# An antibody against a GreA/GreB C-terminal domain

The surface we are looking at has a proline-rich hydrophobic middle, a lysine- and arginine-bearing edge under the antibody's heavy chain, and a helix and loop under its light chain. It belongs to a bacterial protein containing a transcription elongation factor GreA/GreB C-terminal domain.

Here is the target: MNTENLLIKKTDFEKISHLVSQNNSDLAALLDEELQRASIVEDGELPVDVASMNSTISFVDLDAKKEQTVTLVYPHEASLEENKVSILAPIGAALIGLRVGQSIKWPLPNGKNRNLQVTAVNS

And here is the starting Fv: VH: QVELVQSGAEVKKPGESLKISCKGSGYDFTDYGIGWVRQAPGKGLEWMGIIDPLDSATRYSPSFQGQVTISADKSISTAYLQWSSLKASDTAMYYCATLTELAYVLEYWGQGTLVTVSS VL: DIALTQPASVSGSPGQSITISCTGTSSDVGRFYLVSWYQQHPGKAPKLMIYDVSIRRSGVSNRFSGSKSGNTASLTISGLQAEDEADYYCSSFLFRKYRIVFGGGTKLTVL

Computed backbone of the complex, before any changes:
């Protein structure tokens, strides 16, 4: 599915790499693999429409045409009530580095994959 | 805010049918999956299955496949759990709960519906 | 299939810290980060306390903490109080099976 290198700013790369090195879950290992293929840019060089840590990301379910908005955060800042998702949660790991217009497949507990397209990123 | 209200307790005999309900309020009903959890008297929690109210896609735990029907009517914000022929072993508390795909957890729970099946 | 193993019971005195373990027994559960904890008082519905191993739900006391090492997740309750007496269930989502599983539950008694 993901055929492009992750585009990530340097400070995010460093913090997330540290976090995954201390975590032995399968998701942390997969995220670490994505980080090893990342294109790292200086913080000021990251395009404004690319999701980074603390970005608020809006996306639409392409099948249902329903919009959602989440904020991508570190684990200690996560809050279901505030739609703040951890980088170590499945949706958080899938969102980092996405650009407006890009889509991901997102697994649902009913056995389906939801098609989600990023419509906005606000840092 | 988010609230799930389940239908009242039921006393049934083996072989009878039953449909219990779980009504959501305080949110857009299609924003969350609705899962069903069984708890037999004095026992632990068992996952039964889930429905996505948006398109009625369902998935059952293998232990419950063919044993119950999960359905939903999004026009009245209600999910259902249904048996065509109850057994005494179906005696349990049944909970509905919202599942958020952001964390894959059961965030808000109904109060439970006690189903008693006895001769 | 996948099992989450919990001790049947744990006890502690007011003010103590106790830990409830939850051990996965399958590669599908192995090193997963998706462990959550539910508290259930007698006659009440379960309540989500902790998700994603260590993240407390809003309104949950910081006396509750979660951690994981290898295939074992732990719920720690510090400064134990009488109201903490309840059943505790760990749970995980199995991505390859598209299914939630629960541990067998642990009854916490506060002596």
């Amino acid at each position: 599915m993901n055929t492009e290198n992750l585009l990530i700013k340097k400070t995010d790369f460093e913090k997330i790499s540290h976090l995954v090195s201390q975590n032995n879950s399968d998701l942390a290992a997969l995220l670490d693999e994505e980080l090893q293929r990342a294109s790292i840019v200086e913080d000021g060089e990251l395009p404004v429409d690319v999701a980074s840590m603390n970005s608020t990301i809006s996306f639409v379910d392409l099948d249902a045409k329903k919009e959602q908005t989440v904020t991508l955060v570190y684990p200690h800042e996560a809050s279901l009530e505030e739609n703040k998702v951890s980088i170590l949660a499945p949706i958080g790991a899938a969102l980092i580095g996405l650009r407006v217009g890009q889509s991901i497949k997102w697994p649902l507990p009913n056995g389906k994959n939801r098609n989600l397209q990023v419509t906005a990123v606000n840092s | 805010q988010v609230e799930l209200v389940q239908s009242g307790a039921e006393v049934k005999k083996p072989g009878e049918s039953l449909k219990i309900s779980c009504k959501g309020s305080g949110y857009d009903f299609t924003d969350y999956g609705i899962g069903w959890v069984r708890q037999a008297p004095g026992k632990g929690l068992e996952w039964m299955g889930i429905i996505d109210p948006l398109d009625s896609a369902t998935r059952y735990s293998p232990s419950f496949q063919g044993q119950v029907t999960i359905s939903a009517d999004k026009s009245i914000s209600t999910a259902y759990l249904q048996w065509s022929s109850l057994k005494a072993s179906d005696t349990a508390m049944y909970y509905c709960a919202t599942l958020t795909e952001l964390a894959y957890v059961l965030e808000y729970w109904g109060q439970g519906t006690l189903v008693t099946v006895s001769s | 299939d996948i099992a989450l193993t919990q001790p049947a019971s744990v006890s502690g005195s007011p003010g103590q810290s106790i830990t409830i373990s939850c051990t996965g027994t399958s590669s599908d559960v192995g090193r997963f980060y998706l462990v959550s904890w539910y508290q259930q008082h007698p006659g009440k519905a379960p309540k989500l306390m902790i998700y994603d191993v260590s993240i407390r739900r809003s309104g949950v006391s910081n006396r509750f903490s979660g951690s994981k090492s290898g295939n074992t997740a732990s719920l720690t309750i510090s400064g134990l109080q009488a109201e903490d007496e309840a059943d505790y269930y760990c749970s995980s989502f199995l991505f390859r099976k598209y299914r939630i599983v629960f541990g067998g539950g642990t009854k916490l008694t506060v002596l």

Every structure and binding outcome here is predicted, not measured. Numbering is sequential along each chain. Antibody residues are marked heavy or light; unmarked residues are the target's.

## Around the proline-rich middle

We begin with heavy L102E and light Y33I/F93Y. Heavy L102 rests against I91 and W106, light Y33 against L27, and light F93 against P109. Predicted binding is much weaker, so the start remains the running best. No reliable pose emerges, leaving no contacts to explain the loss.

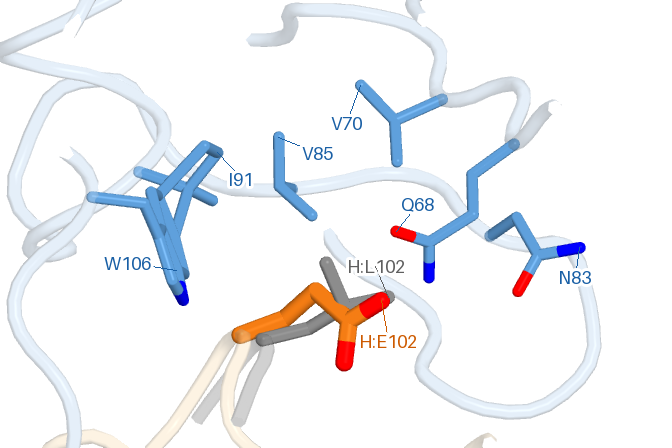
Heavy L102E near target I91 and W106, with the old side chain gray, the new orange and target residues blue. In every panel, a dashed line is a polar contact in that particular model; the discussion ignores those that don't recur across predictions.

Next comes heavy G33L/A57G. The glycine has no steady contact, and the alanine touches N110. The predicted effect is positive, and both edits carry forward. Heavy L33 now meets P109 and N110, while the heavy G57 backbone hydrogen-bonds to N110. The leucine plausibly fills empty space.

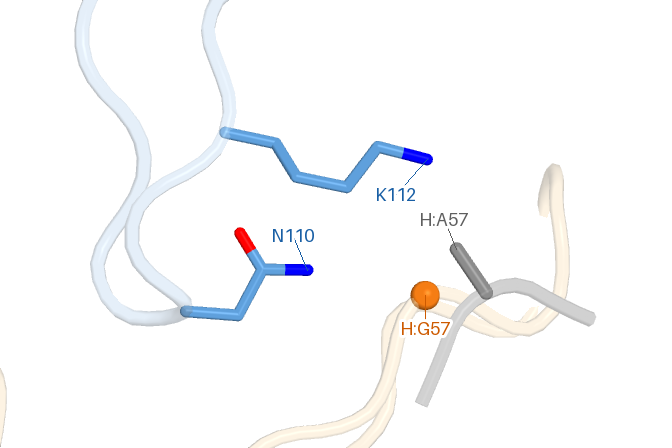
Heavy A57G beside target N110 and K112.

Heavy D31L/A103L/Y104N changes, respectively, a salt bridge to K66, a contact with L80, and a ring against P90 and P109. This mutant comes out behind in the prediction. Heavy N104 keeps the tyrosine's hydrogen bond to the P107 backbone but loses its packing, and heavy L31 touches K66 without pairing charges. Either loss could matter.

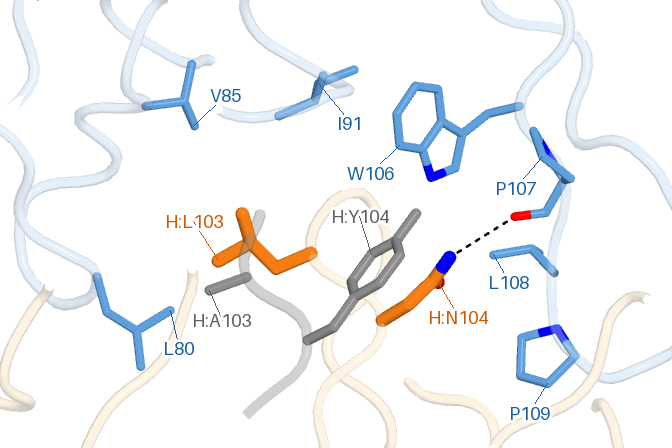
Heavy A103L/Y104N among target L80, I91, P107 and P109.

Now take heavy G57A/T100S/E101K. The glycine bonds to N110, the threonine grazes L80, and the glutamate contacts Q68 and W106 and pairs with R114. Predicted binding is essentially unchanged, and the running best stays. Heavy K101 lies against L108, near R114, suggesting the salt bridge is dispensable. Heavy A57 keeps the backbone bond, hinting that heavy L33 drove the earlier gain.

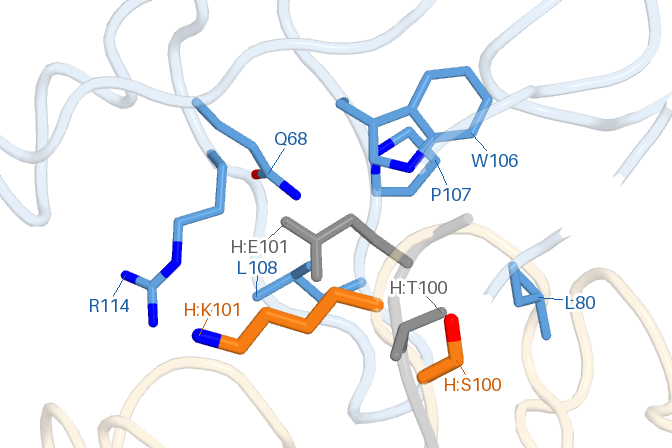
Heavy T100S/E101K near target L80, L108 and R114.

In heavy T58I/L99I/Y104W, the threonine skims N110, the leucine touches P109, and the tyrosine meets P90, P109 and the P107 backbone. Predicted binding is improved, and we keep all three. Heavy W104 spreads across P90, P107, L108 and P109, while the isoleucines retain the old contacts. The broader ring is the likeliest contributor, though it is not tested alone.

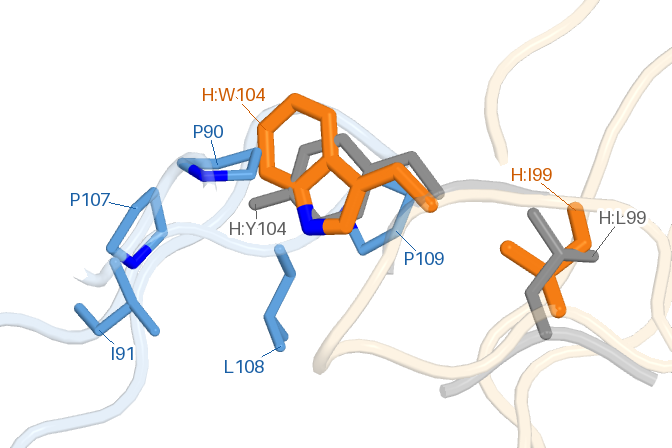
Heavy L99I/Y104W against target P90, P107, L108 and P109.

## The light-chain side and its neighbors

Consider heavy V105I with light Y51M/Y98S. Heavy V105 brushes L80, light Y51 leans on it, and light Y98 covers P109 and G111. The predicted effect is strongly negative. The L80 contacts persist, but light S98 hardly reaches its partners, so lost aromatic coverage may contribute.

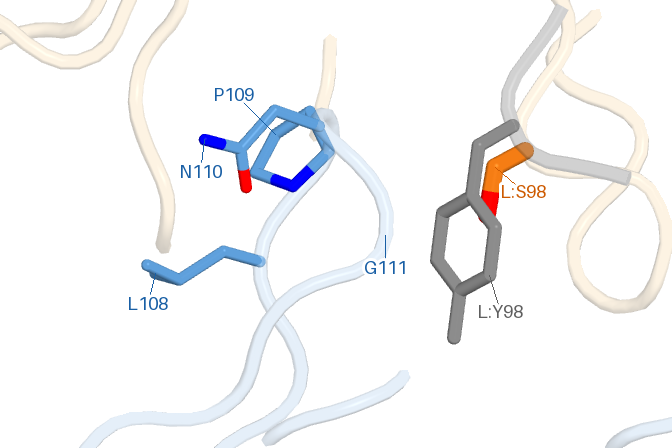
Light Y98S beside target P109 and G111.

Heavy E101V with light Y33H replaces a glutamate touching L108 and R114, and a tyrosine touching S25 and L27. The prediction comes out about level, and neither edit is kept. Heavy V101 meets W106 and L108, and light H33 shifts to L88. New packing perhaps offsets what is lost.

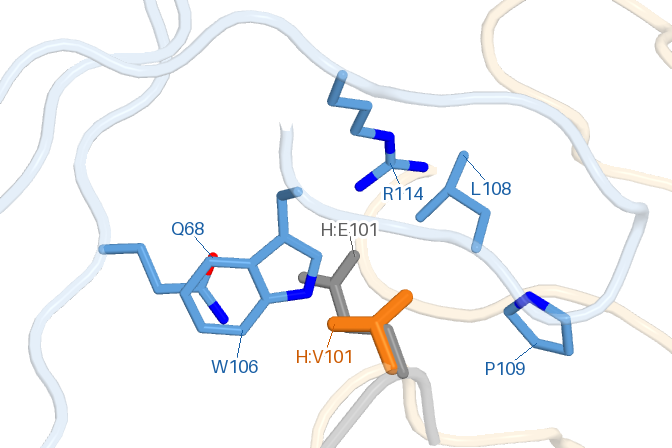
Heavy E101V near target W106, L108 and R114.

With light L34Y/Y51F/F95K, the leucine starts on L27 and P90, the tyrosine on L80, and the phenylalanine on L27, L30 and P90. Predicted binding is reduced. Light F51 still reaches L80, but light Y34 keeps only P90, and light K95 finds no steady partner. A charged side chain probably suits this greasy patch poorly.

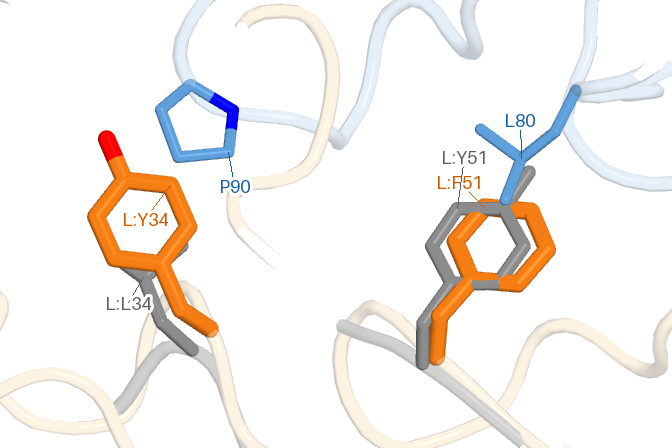
Light L34Y/Y51F near target L80 and P90, with the old binder laid onto the new pose.

## From the middle to the charged edges

Heavy I50W/R59Y alters an isoleucine against P109 and N110, and an arginine hydrogen-bonded to the N110 backbone. This mutant falls far behind in the prediction. It has no trustworthy pose, so crowding of the loop by two rings is only a guess.

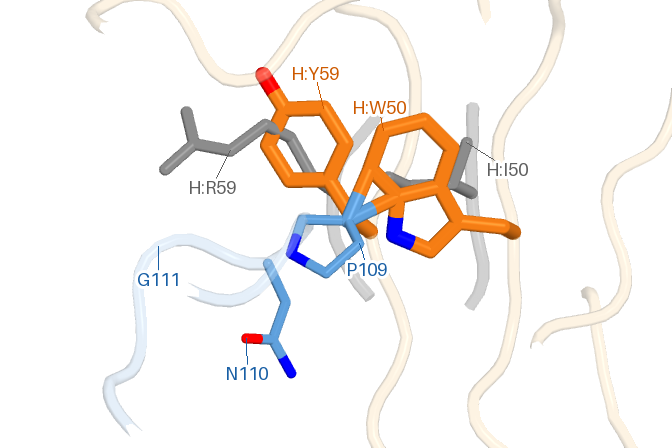
Heavy I50W/R59Y beside target P109, N110 and G111.

Then we have heavy L54G/W104F with light Y98F. The leucine touches A64 and R114, the tryptophan spans the central prolines and L108, and the tyrosine covers P109 and G111. Predicted binding is sharply reduced. Light F98 keeps its contacts, but heavy G54 has no steady partner and heavy F104 holds only P109. The shrunken heavy-chain side chains look responsible.

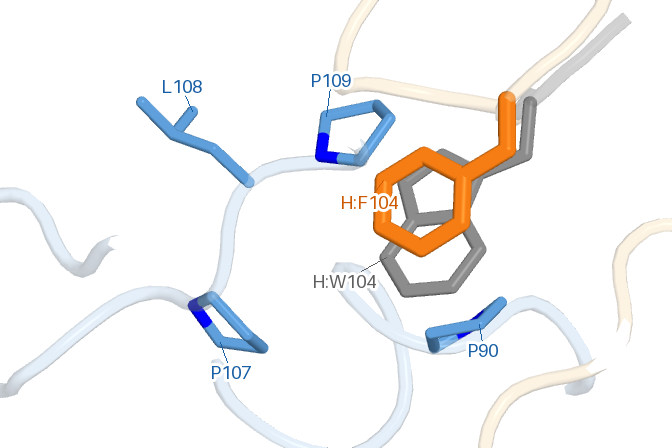
Heavy W104F against target P90, P107, L108 and P109.

Heavy L54E/E101K with light Y33D revisits the leucine on A64 and R114, the glutamate on L108 and R114, and the tyrosine on S25 and L27. Predicted binding is stronger, and this becomes the running best. Heavy E54 forms a salt bridge with K66, heavy D55 gains one with R114, and light D33 hydrogen-bonds to the backbone of D26 and L27. Aspartate often suits such a helix start, where backbone amides are exposed. Together these gains apparently outweigh having heavy K101 near K66 and R114, and light D33 near D26.

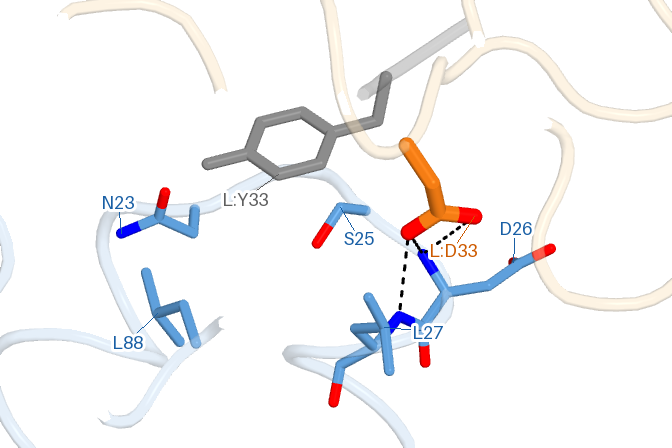
Light Y33D beside target S25, D26 and L27.

## Under the heavy-chain loops

Heavy L33F/W104Y changes the leucine on P109 and N110, and the tryptophan across the middle. Here predicted binding is far weaker. Heavy F33 adds L108, while heavy Y104 bonds to the P107 backbone but covers less, and heavy R59 loses its bond to N110. Possibly the phenylalanine disturbs the loop's fit, compounding the smaller central ring.

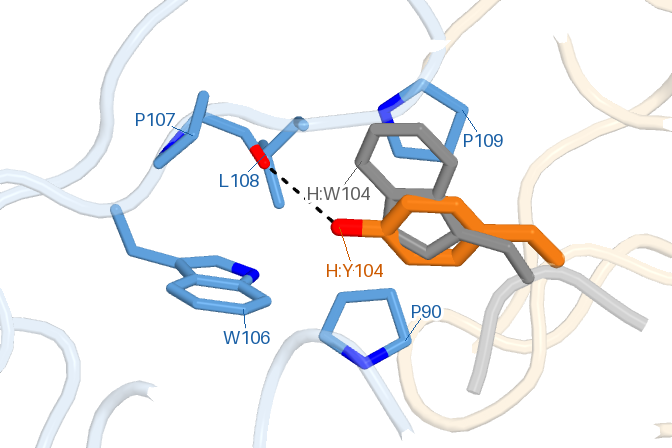
Heavy W104Y near target P90, P107 and P109.

In heavy L102D with light R96K, the leucine contacts F59, Q68 and I91, and the arginine pairs with D26. Predicted binding is about unchanged, so the running best stands. Heavy D102 retains packing and a backbone-to-backbone bond with I91, which may suffice, and light K96 touches D26 without the salt bridge. So we cannot simply blame the first mutant's loss on an acid at heavy 102.

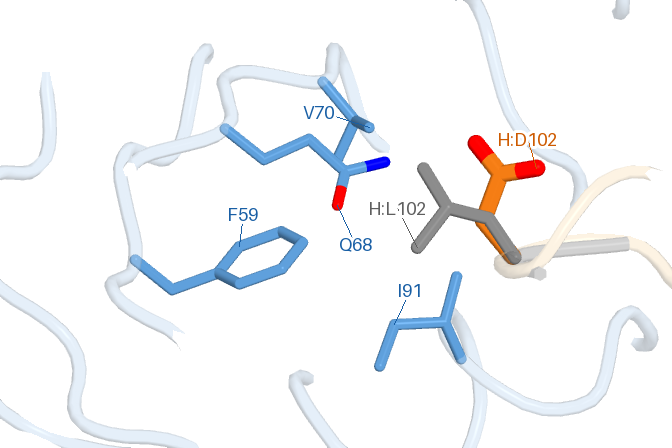
Heavy L102D among target F59, Q68 and I91.

Heavy Y32R/L33G/W104Y replaces a tyrosine without steady contacts, the leucine on P109 and N110, and the central tryptophan. The predicted effect is negative. Neither heavy R32 nor heavy G33 engages the target, and heavy Y104 hydrogen-bonds to W106 and the P107 backbone but leaves P90 and L108. Those bonds seem not to repay the lost packing.

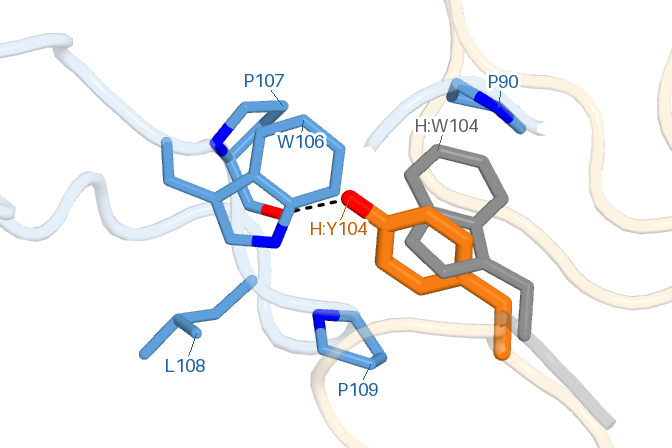
Heavy W104Y beside target W106, P107 and P109.

Heavy L33P/E54S/D55G changes that same leucine, the glutamate paired with K66, and the aspartate paired with K112 and R114. The mutant comes out far behind in the prediction. Heavy P33 keeps only P109, heavy S54 hydrogen-bonds to R114, and heavy G55 loses steady contact. Stripping acids from opposite the basic edge is a likely cost.

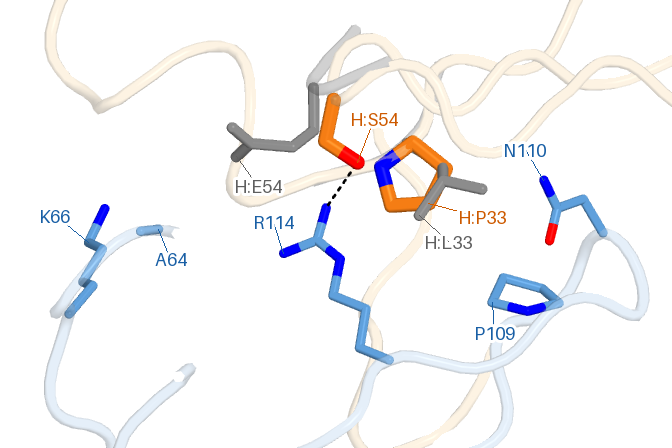
Heavy L33P/E54S near target K66, P109 and R114.

Heavy I50L/D55W/W104F edits the isoleucine on P109 and N110, the aspartate on K112 and R114, and the central tryptophan. Predicted binding is greatly reduced. Heavy W55 touches D63, A64, L108 and R114 but cannot form salt bridges. Heavy L50 loses N110, heavy F104 meets just P90 and W106, and heavy L33 slips off its partners. The new packing apparently cannot cover these losses.

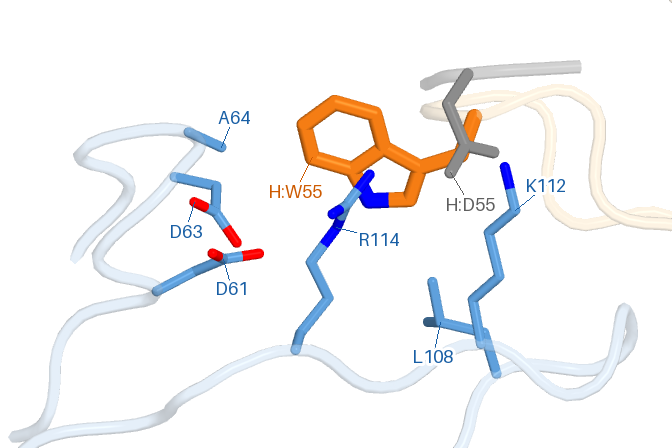
Heavy D55W among target D63, A64, L108, K112 and R114.

## The whole interface

The best design overall carries heavy G33L/L54E/A57G/T58I/L99I/E101K/Y104W and light Y33D, and its predicted binding is much stronger than the start's, with a confidently modelled interface.

Here is its sequence: VH: QVELVQSGAEVKKPGESLKISCKGSGYDFTDYLIGWVRQAPGKGLEWMGIIDPEDSGIRYSPSFQGQVTISADKSISTAYLQWSSLKASDTAMYYCATITKLAWVLEYWGQGTLVTVSS VL: DIALTQPASVSGSPGQSITISCTGTSSDVGRFDLVSWYQQHPGKAPKLMIYDVSIRRSGVSNRFSGSKSGNTASLTISGLQAEDEADYYCSSFLFRKYRIVFGGGTKLTVL

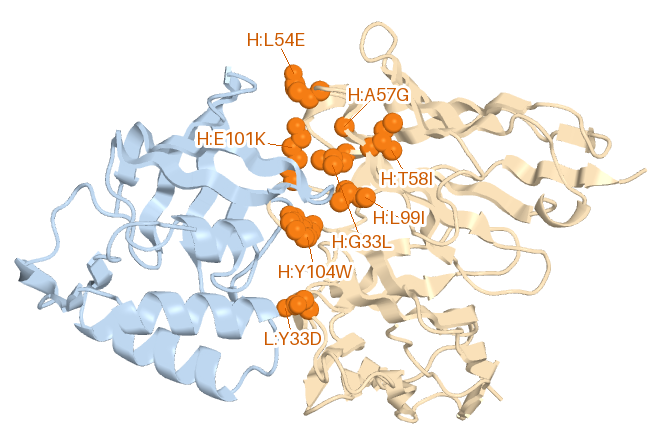
The final complex, with the target pale blue, the binder pale orange and side chains that differ from the start as orange spheres.

So what does this target want? Remembering that the edits come in groups, the predictions favor a broad tryptophan at heavy 104 over P90 and P107 through P109, with aliphatic side chains at heavy 33 and 50 against P109 and N110. They favor keeping light L34, light F95 and light Y98 around that hydrophobic middle, and heavy R59 bonded to N110.

At the edges, they favor acids at heavy 31, 54 and 55 facing K66, K112 and R114, and an aspartate at light 33 accepting backbone hydrogen bonds. Heavy 101 and 102 appear more forgiving. The changes to avoid, on these predictions, are shrinking the central ring, putting bulky aromatics at heavy 33, 50 or 59, placing charge at light 95, and removing the acids that face the basic edge.